# Nanobody variants against phosphoribosylanthranilate isomerase

Target, phosphoribosylanthranilate isomerase from Sordariomycetidae: MAAPIPVASLGRDAKVSEAVRERLLPDYDVVHTCLDLAAAEVELPALFGGNLQTANAAGLGSNATKPADQRAVPQLVLFGGDIPDDEVSRITAAIRVQAPAVRSVKVSKLDVLKAGGLGPNPDVIAKVYRKKIAKDE

Starting nanobody: QVQLVESGGGMVQPGGSLRLSCAASGFISSIDSLSWVRRAPGKGPEWVSTIFWSSGDTNYADSVKGRFTISRDNAKNTLYLQMNSLKPEDTALYYCAAIDYDGKWDHWGQGTQVTVSS

Predicted complex (target, then binder):
């Protein structure tokens, strides 16, 4: 049994984000989820840069229930379909100041539609994330 | 604020052709892309084709490539799906769907039925 790959995410819906986290296990562990752009701009660059003390305003992800010395630095950043492409680019660039090799992956609403999902279907969303992550490896 | 109305469905024999229309009205400047989606009896939704509003770029599901063509008429704010070489497996209720720049999914038409039967 291999340890999950730690990832971080930015979405807009707590329930969808939690459901997607459950479906990405055991391969990927969403350690930190932001639900708004302002939090993501501060929290994600700090976290990817190794600051395990960074705030977790949404309280989501497996880091949220751990003391700082047991938290994980994520290797990937995941973006939900509610996040505009220019914001994806801007936040990814901010993270790359701290972690130049970070990969970012977005699952757009069109991606979900193409994969046979209507609306924010977490089974379909997780499947598309897995496919996109594997394709870029 | 976008309204979509599909038309052009009907019954056709295998090998035949149909042209579906989707008339868009309302706040159409918010549209990022338009898609055709179909639902066959007893099956879930299947994406068919997309055209991007700004770029005009198109893409197609593998099952329809070479047979179906998506297009739009800017003067009429109408999306088309030209369906050639129709097969029984193309039998479905065909929906027009819009994804706007806000990312909402709720811009759907009521659908138009296509039946391919000898």
């Amino acid at each position: 049994m291999a340890a999950p790959i730690p990832v971080a995410s930015l979405g807009r819906d707590a329930k969808v984000s939690e459901a997607v986290r459950e479906r990405l296990l055991p391969d990927y562990d969403v350690v930190h989820t932001c639900l708004d752009l302002a939090a993501a701009e501060v929290e994600l660059p700090a976290l990817f840069g190794g600051n395990l003390q960074t705030a977790n305003a949404a309280g989501l992800g497996s880091n949220a229930t751990k003391p700082a010395d047991q938290r994980a630095v994520p290797q990937l950043v995941l973006f939900g379909g509610d996040i505009p492409d220019d914001e994806v680019s801007r936040i990814t660039a901010a993270i790359r100041v701290q972690a130049p090799a970070v990969r970012s992956v977005k699952v757009s609403k069109l991606d979900v539609l193409k994969a046979g999902g209507l609306g924010p279907n977490p089974d379909v969303i997780a499947k598309v994330y897995r496919k996109k992550i594997a394709k870029d490896e | 604020q976008v309204q979509l109305v599909e038309s052009g469905g009907g019954m056709v024999q295998p090998g035949g052709s149909l042209r579906l229309s989707c008339a868009a009205s309302g706040f159409i400047s918010s549209i990022d892309s338009l898609s055709w989606v179909r639902r066959a009896p007893g099956k879930g939704p299947e994406w068919v084709s997309t055209i991007f509003w700004s770029s005009g770029d198109t893409n197609y599901a593998d099952s329809v490539k070479g047979r179906f063509t998506i297009s739009r008429d800017n003067a009429k704010n109408t999306l088309y799906l030209q369906m050639n070489s129709l097969k029984p497996e193309d039998t479905a209720l065909y929906y027009c769907a819009a994804i706007d720049y806000d990312g909402k999914w709720d811009h759907w038409g009521q659908g138009t039925q296509v039946t391919v039967s000898s």

The site centred on a target helix carrying K109, L110, V112, L113 and K114, and the following loop with L118 and G119. The nanobody's framework residues V37, P45, W47 and W108 together covered L113, K114 and L118. CDR2 met L110, while CDR3 lay along the helix and reached the loop.

All structures here were predicted, and each effect on binding was computed from the modelled interface rather than measured. Numbering is sequential along each chain, with no antibody scheme. Mutations are always in the nanobody, and every residue mentioned from 109 upward is the target's.

## 1. T50L+F52W

In CDR2, T50 and F52 both rested on target L110. Basically, T50L+F52W pushed predicted binding downward. The mutant could not be placed reliably, perhaps because two larger side chains crowded the same leucine.

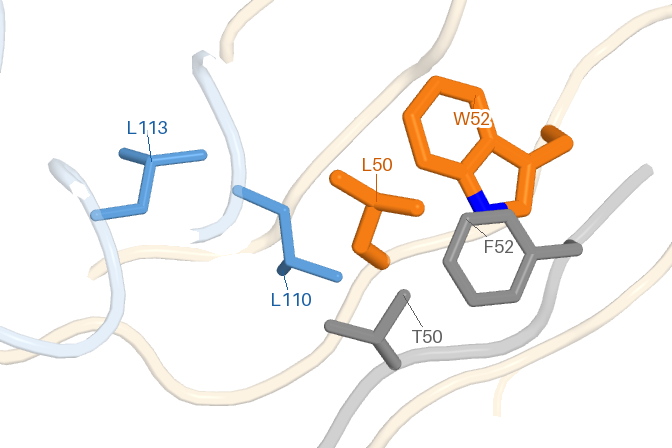
T50L+F52W near target L110 and L113, with old side chains gray, new ones orange and target residues blue. In every panel, a dashed line is a polar contact in that particular model; some don't hold up in repeat predictions, and the text doesn't count them.

## 2. S35P+K104H

S35 in CDR1 grazed target L110 and L113, and K104 in CDR3 grazed K109. The prediction for S35P+K104H was a probable impairment. No dependable binding mode emerged. Proline may have disturbed the strand beneath the binding surface, though neither mutation was tested alone.

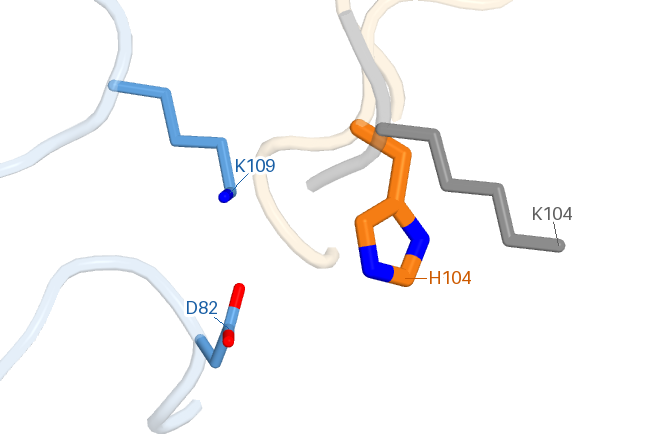
K104H laid onto the parent's pose, with target D82 and K109.

## 3. D106Y

D106 in CDR3 made no consistent contact with the target. The computed outcome of D106Y was a gain in binding, and this mutant became the parent sequence. The tyrosine lay against target K109 and L113 and hydrogen-bonded to their backbone. An aromatic ring probably suited the leucine and the lysine's aliphatic stem better than a short carboxylate did.

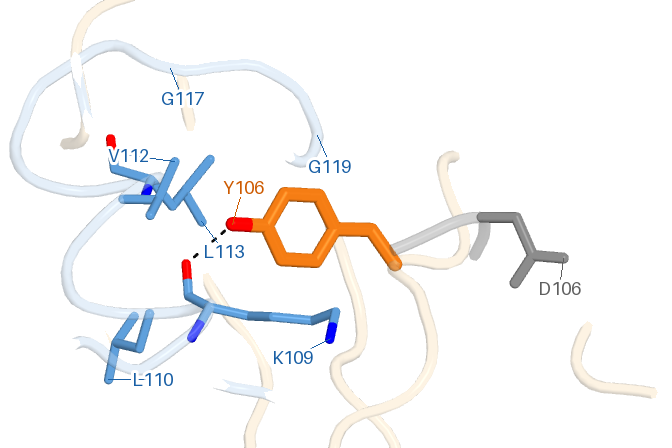
D106Y with target K109, L113 and their neighbours.

## 4. S33A+Y101L

Neither S33 in CDR1 nor Y101 in CDR3 had a regular partner on the target. In the model, S33A+Y101L looked like a far better binder, and it became the parent sequence.

A33 stayed out of contact and L101 only brushed target K109. Elsewhere, nanobody P45 reached G116, I99 reached L113, and W105 gained a hydrogen bond to target D82. The benefit may therefore have come from how the loops settled, and cannot be assigned to either mutation.

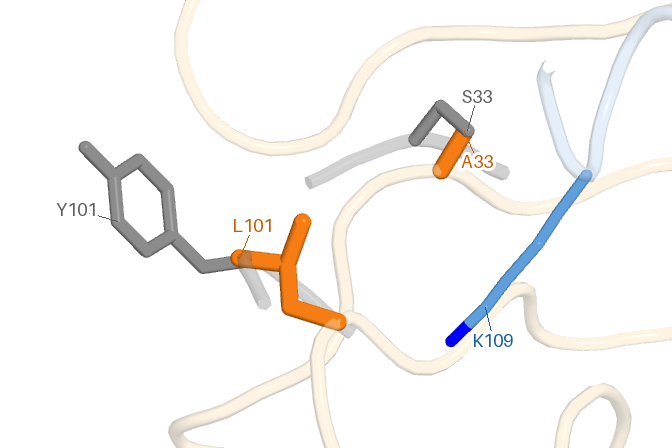
S33A+Y101L with target K109.

## 5. D102W+W105I

In CDR3, D102 lightly touched target K109. W105 nestled among target G81, K109, V112, G119 and P120 and hydrogen-bonded to target D82. D102W+W105I drove predicted binding sharply downward, leaving no convincing pose. Isoleucine has neither the indole's broad face nor its hydrogen-bond donor, which could explain the loss, although bulk at 102 may also have hurt.

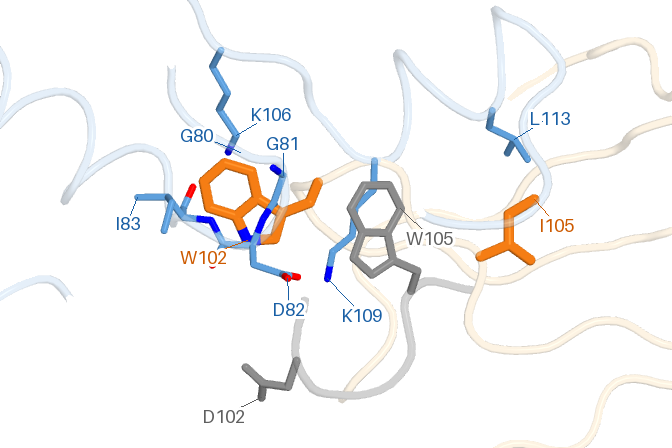
D102W+W105I laid onto the parent's pose, with target residues including G81, D82 and K109.

## 6. F52D+D102N

F52 leaned on target L110, and D102 skimmed K109. For F52D+D102N, the prediction was a severe impairment. Neither new residue held a contact, and nanobody P45 and I99 lost G116 and L113, respectively. A negative charge near the hydrophobic L110 may have been costly, but its effect was not isolated.

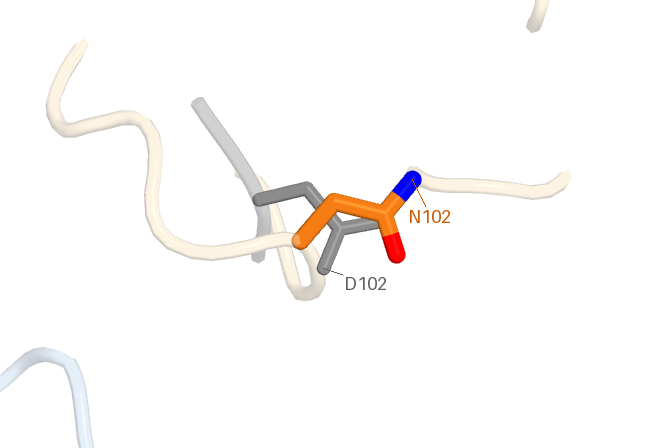
D102N, with no target residue close enough to be drawn.

## 7. T50W+D102P

T50 sat against target L110, while D102 just reached K109. The modelled outcome of T50W+D102P was a large loss of binding, with no well-defined complex. Tryptophan plausibly overfilled the threonine's space, and proline may have strained CDR3.

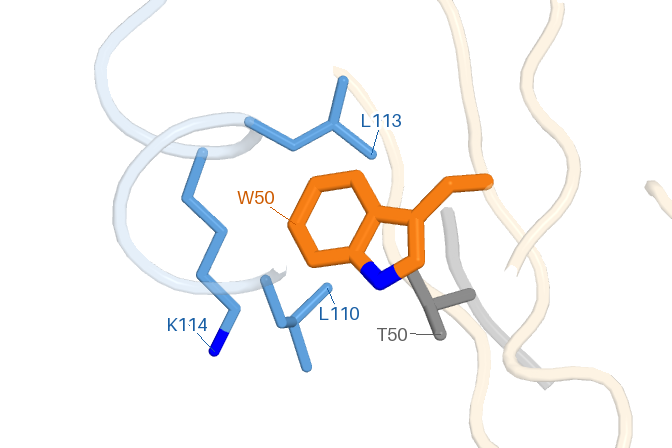
T50W with target L110, L113 and K114.

## 8. T50N

Here T50, in contact with target L110, was changed alone. T50N was predicted to be a far worse binder than the parent sequence. The asparagine still met L110, and nanobody D102 gained a backbone hydrogen bond to K109 while P45 lost G116. These changes hardly explain so large a drop. Threonine's branched shape and methyl group may have suited the spot better than a polar amide.

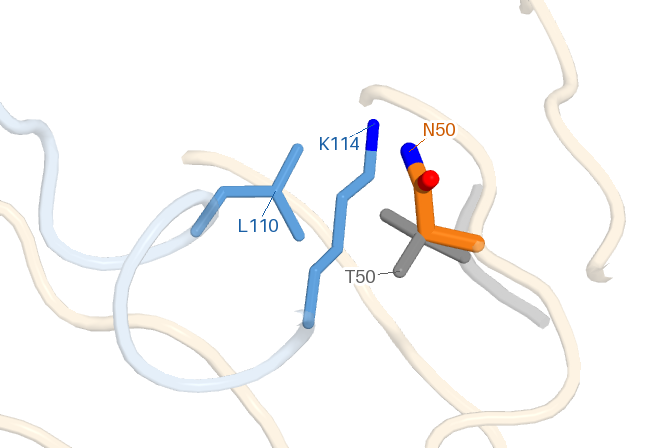
T50N with target L110 and K114.

## 9. K104S+Y106F

K104 had no lasting contact. Y106 lay against target K109, L113, L118 and G119, hydrogen-bonding to the backbone of the first two. Basically, K104S+Y106F left predicted binding where it was, and the parent sequence was kept. S104 made no contact either, and F106 preserved the packing without the hydrogen bonds, suggesting that the ring mattered more than its hydroxyl.

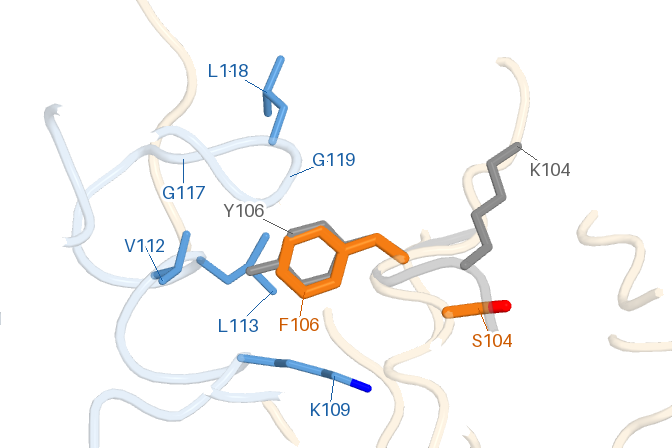
K104S+Y106F with target residues including K109, L113, L118 and G119.

## 10. I28L+D102G

I28 in CDR1 did not engage the target, and D102 made only glancing contact with K109. I28L+D102G was computed to be a probable improvement and became the parent sequence.

L28 remained out of contact, while the backbones of nanobody D100, L101 and G102 all hydrogen-bonded to target K109. Glycine's flexibility may have helped the loop curl around the lysine, though a contribution from I28L cannot be excluded.

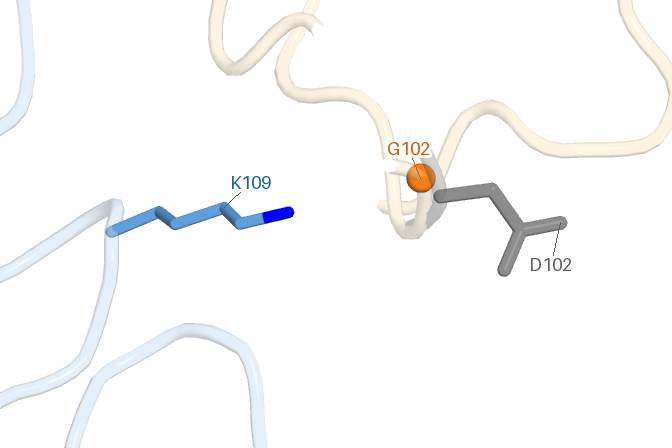
D102G with target K109.

## 11. L101Q+Y106V

L101 held target K109 through a backbone hydrogen bond, and Y106 bridged the target's helix and loop. The predicted outcome of L101Q+Y106V was a heavy loss of binding, and the mutant's placement was uncertain. Glutamine offers the same backbone, so the likelier cause was valine being too short to replace the ring.

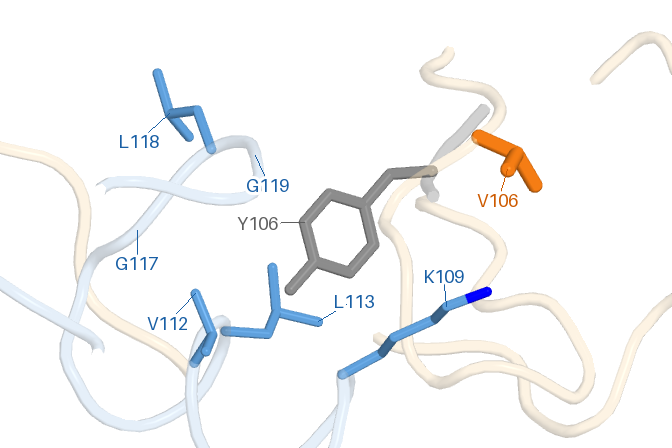
Y106V laid onto the parent's pose, with target residues including K109, L113 and L118.

## 12. G102P+Y106S

The G102 backbone bonded to target K109, and Y106 covered K109, L113, L118 and G119. As modelled, G102P+Y106S looked like a much worse binder than the parent sequence. No trustworthy pose was found. Serine removed the aromatic surface and proline restricted the loop, and either might have sufficed.

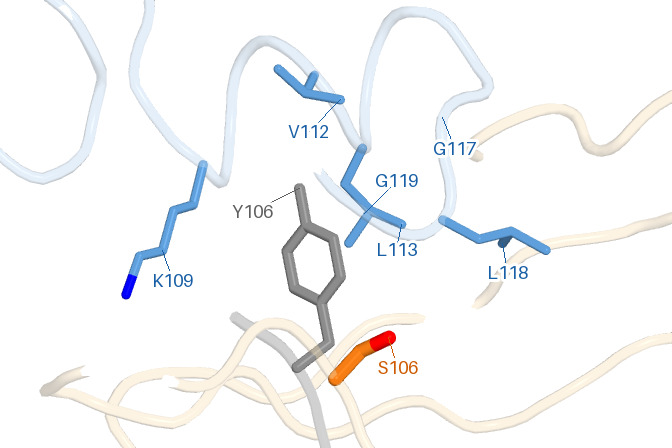
Y106S with target K109, L113, L118 and their neighbours.

## 13. G102L+W105F

G102 bonded to target K109, while W105 contacted the helix and both neighbouring loops, including target D82. G102L+W105F pushed expected binding steeply downward, with no reliable complex to inspect. Phenylalanine cannot donate the indole's hydrogen bond, and leucine may have disfavoured the turn that glycine allowed.

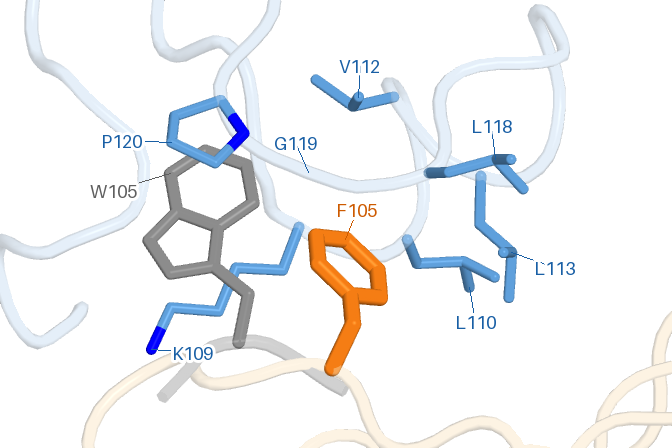
W105F laid onto the parent's pose, with target residues including K109, V112, G119 and P120.

## 14. F52S+Y106F

F52 touched target L110, and Y106 supplied packing plus hydrogen bonds to the helix backbone. The prediction for F52S+Y106F was a probable wash, so the parent sequence stayed. S52 let go of L110, and F106 again kept only the packing. Apparently both the ring at 52 and the hydroxyl at 106 were dispensable.

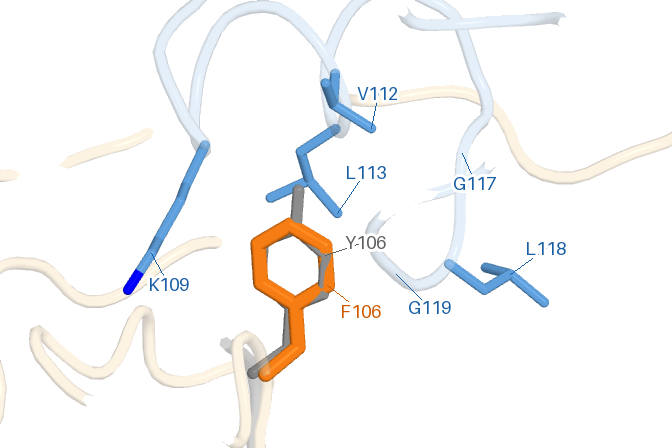
Y106F with target residues including K109, L113, L118 and G119.

## 15. L101D+Y106H

The L101 backbone bonded to target K109, and Y106 spanned K109, L113, L118 and G119. The computed outcome of L101D+Y106H was a large loss of binding. Neither new residue kept a contact, and G102 also lost its bond to K109. The smaller, more polar histidine may have suited the leucines poorly, or aspartate may have rearranged the loop.

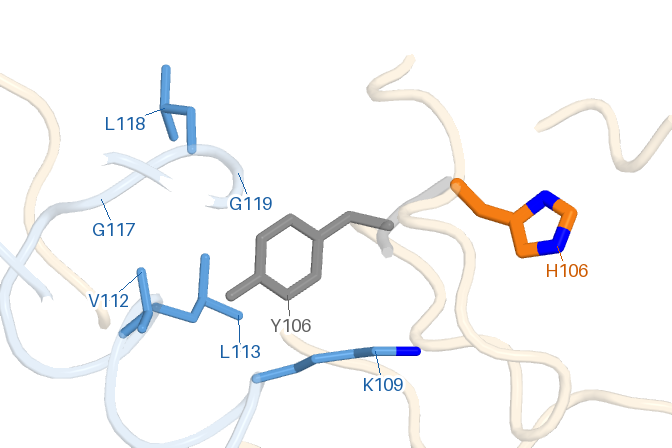
Y106H with target K109, L113, L118 and nearby residues.

## 16. F52N+L101R

F52 rested on target L110, and L101 bonded to K109. F52N+L101R was predicted to bind neither better nor worse than the parent sequence, which was retained. N52 lost L110, but R101 kept the hydrogen bond, probably because that bond came from the backbone and could survive a very different side chain.

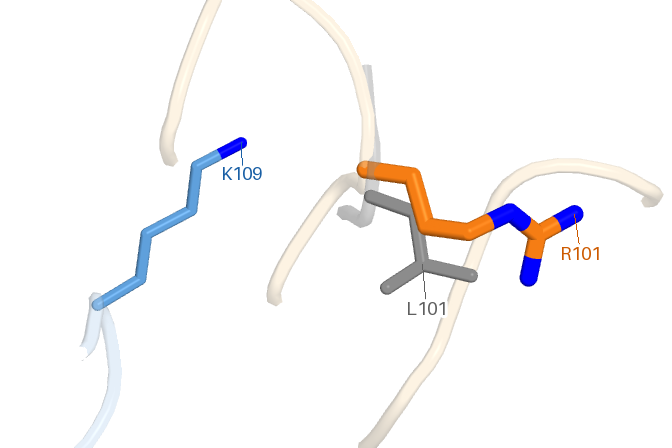
L101R with target K109.

## 17. F52N

Here F52, which lay against target L110, was replaced alone. Basically, F52N moved predicted binding nowhere, and it was not carried forward. The L110 contact disappeared, implying that it contributed little. Tolerance of asparagine fitted the idea that charge was the problem in F52D+D102N, although that mutant had a second mutation and a different parent.

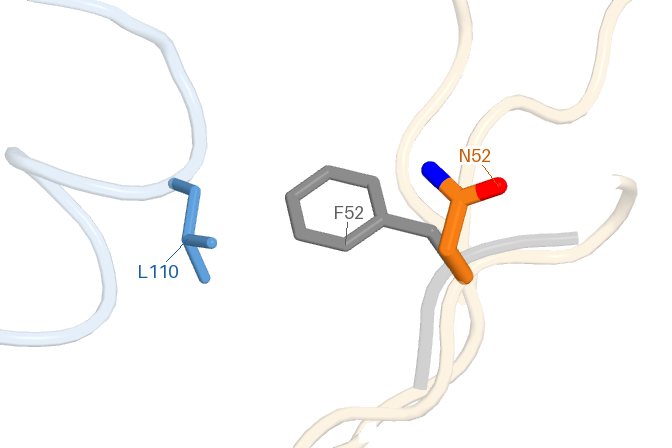
F52N with target L110.

## The best design and what the target wants

The best design was mutant 10, carrying I28L+S33A+Y101L+D102G+D106Y. Its interface was modelled confidently, and it was predicted to bind far better than the start.

Final sequence: QVQLVESGGGMVQPGGSLRLSCAASGFLSSIDALSWVRRAPGKGPEWVSTIFWSSGDTNYADSVKGRFTISRDNAKNTLYLQMNSLKPEDTALYYCAAIDLGGKWYHWGQGTQVTVSS

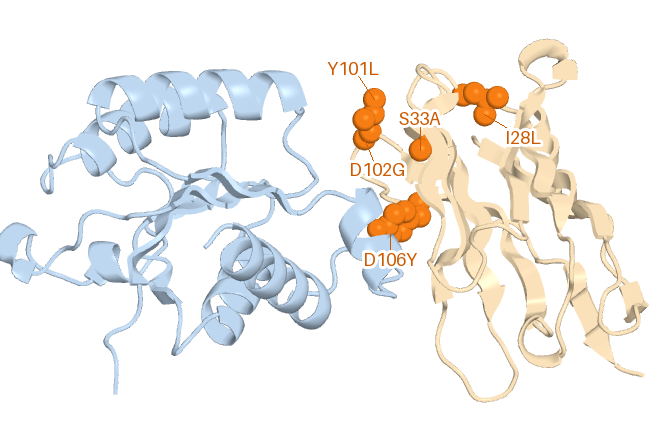
The whole final complex, with the target pale blue, the nanobody pale orange and side chains that differ from the start as orange spheres.

The predictions favored hydrophobic cover for target L110, L113 and L118, supplied by nanobody V37, P45, W47, I99 and W108, with a compact threonine at 50. In CDR3 they favored tryptophan at 105, reaching target D82, and tyrosine or phenylalanine at 106, spanning helix and loop. Target K109 was best met by the backbone of nanobody residues 100 to 102, with leucine or arginine at 101 and glycine at 102. Position 52 tolerated small, neutral polar residues.

The clearest thing to avoid was asparagine at 50. On the less certain evidence of paired mutations, the predictions also disfavored bulk at 50 or 102, aspartate at 52 or 101, proline at 35 or 102, replacing W105, and valine, serine or histidine at 106.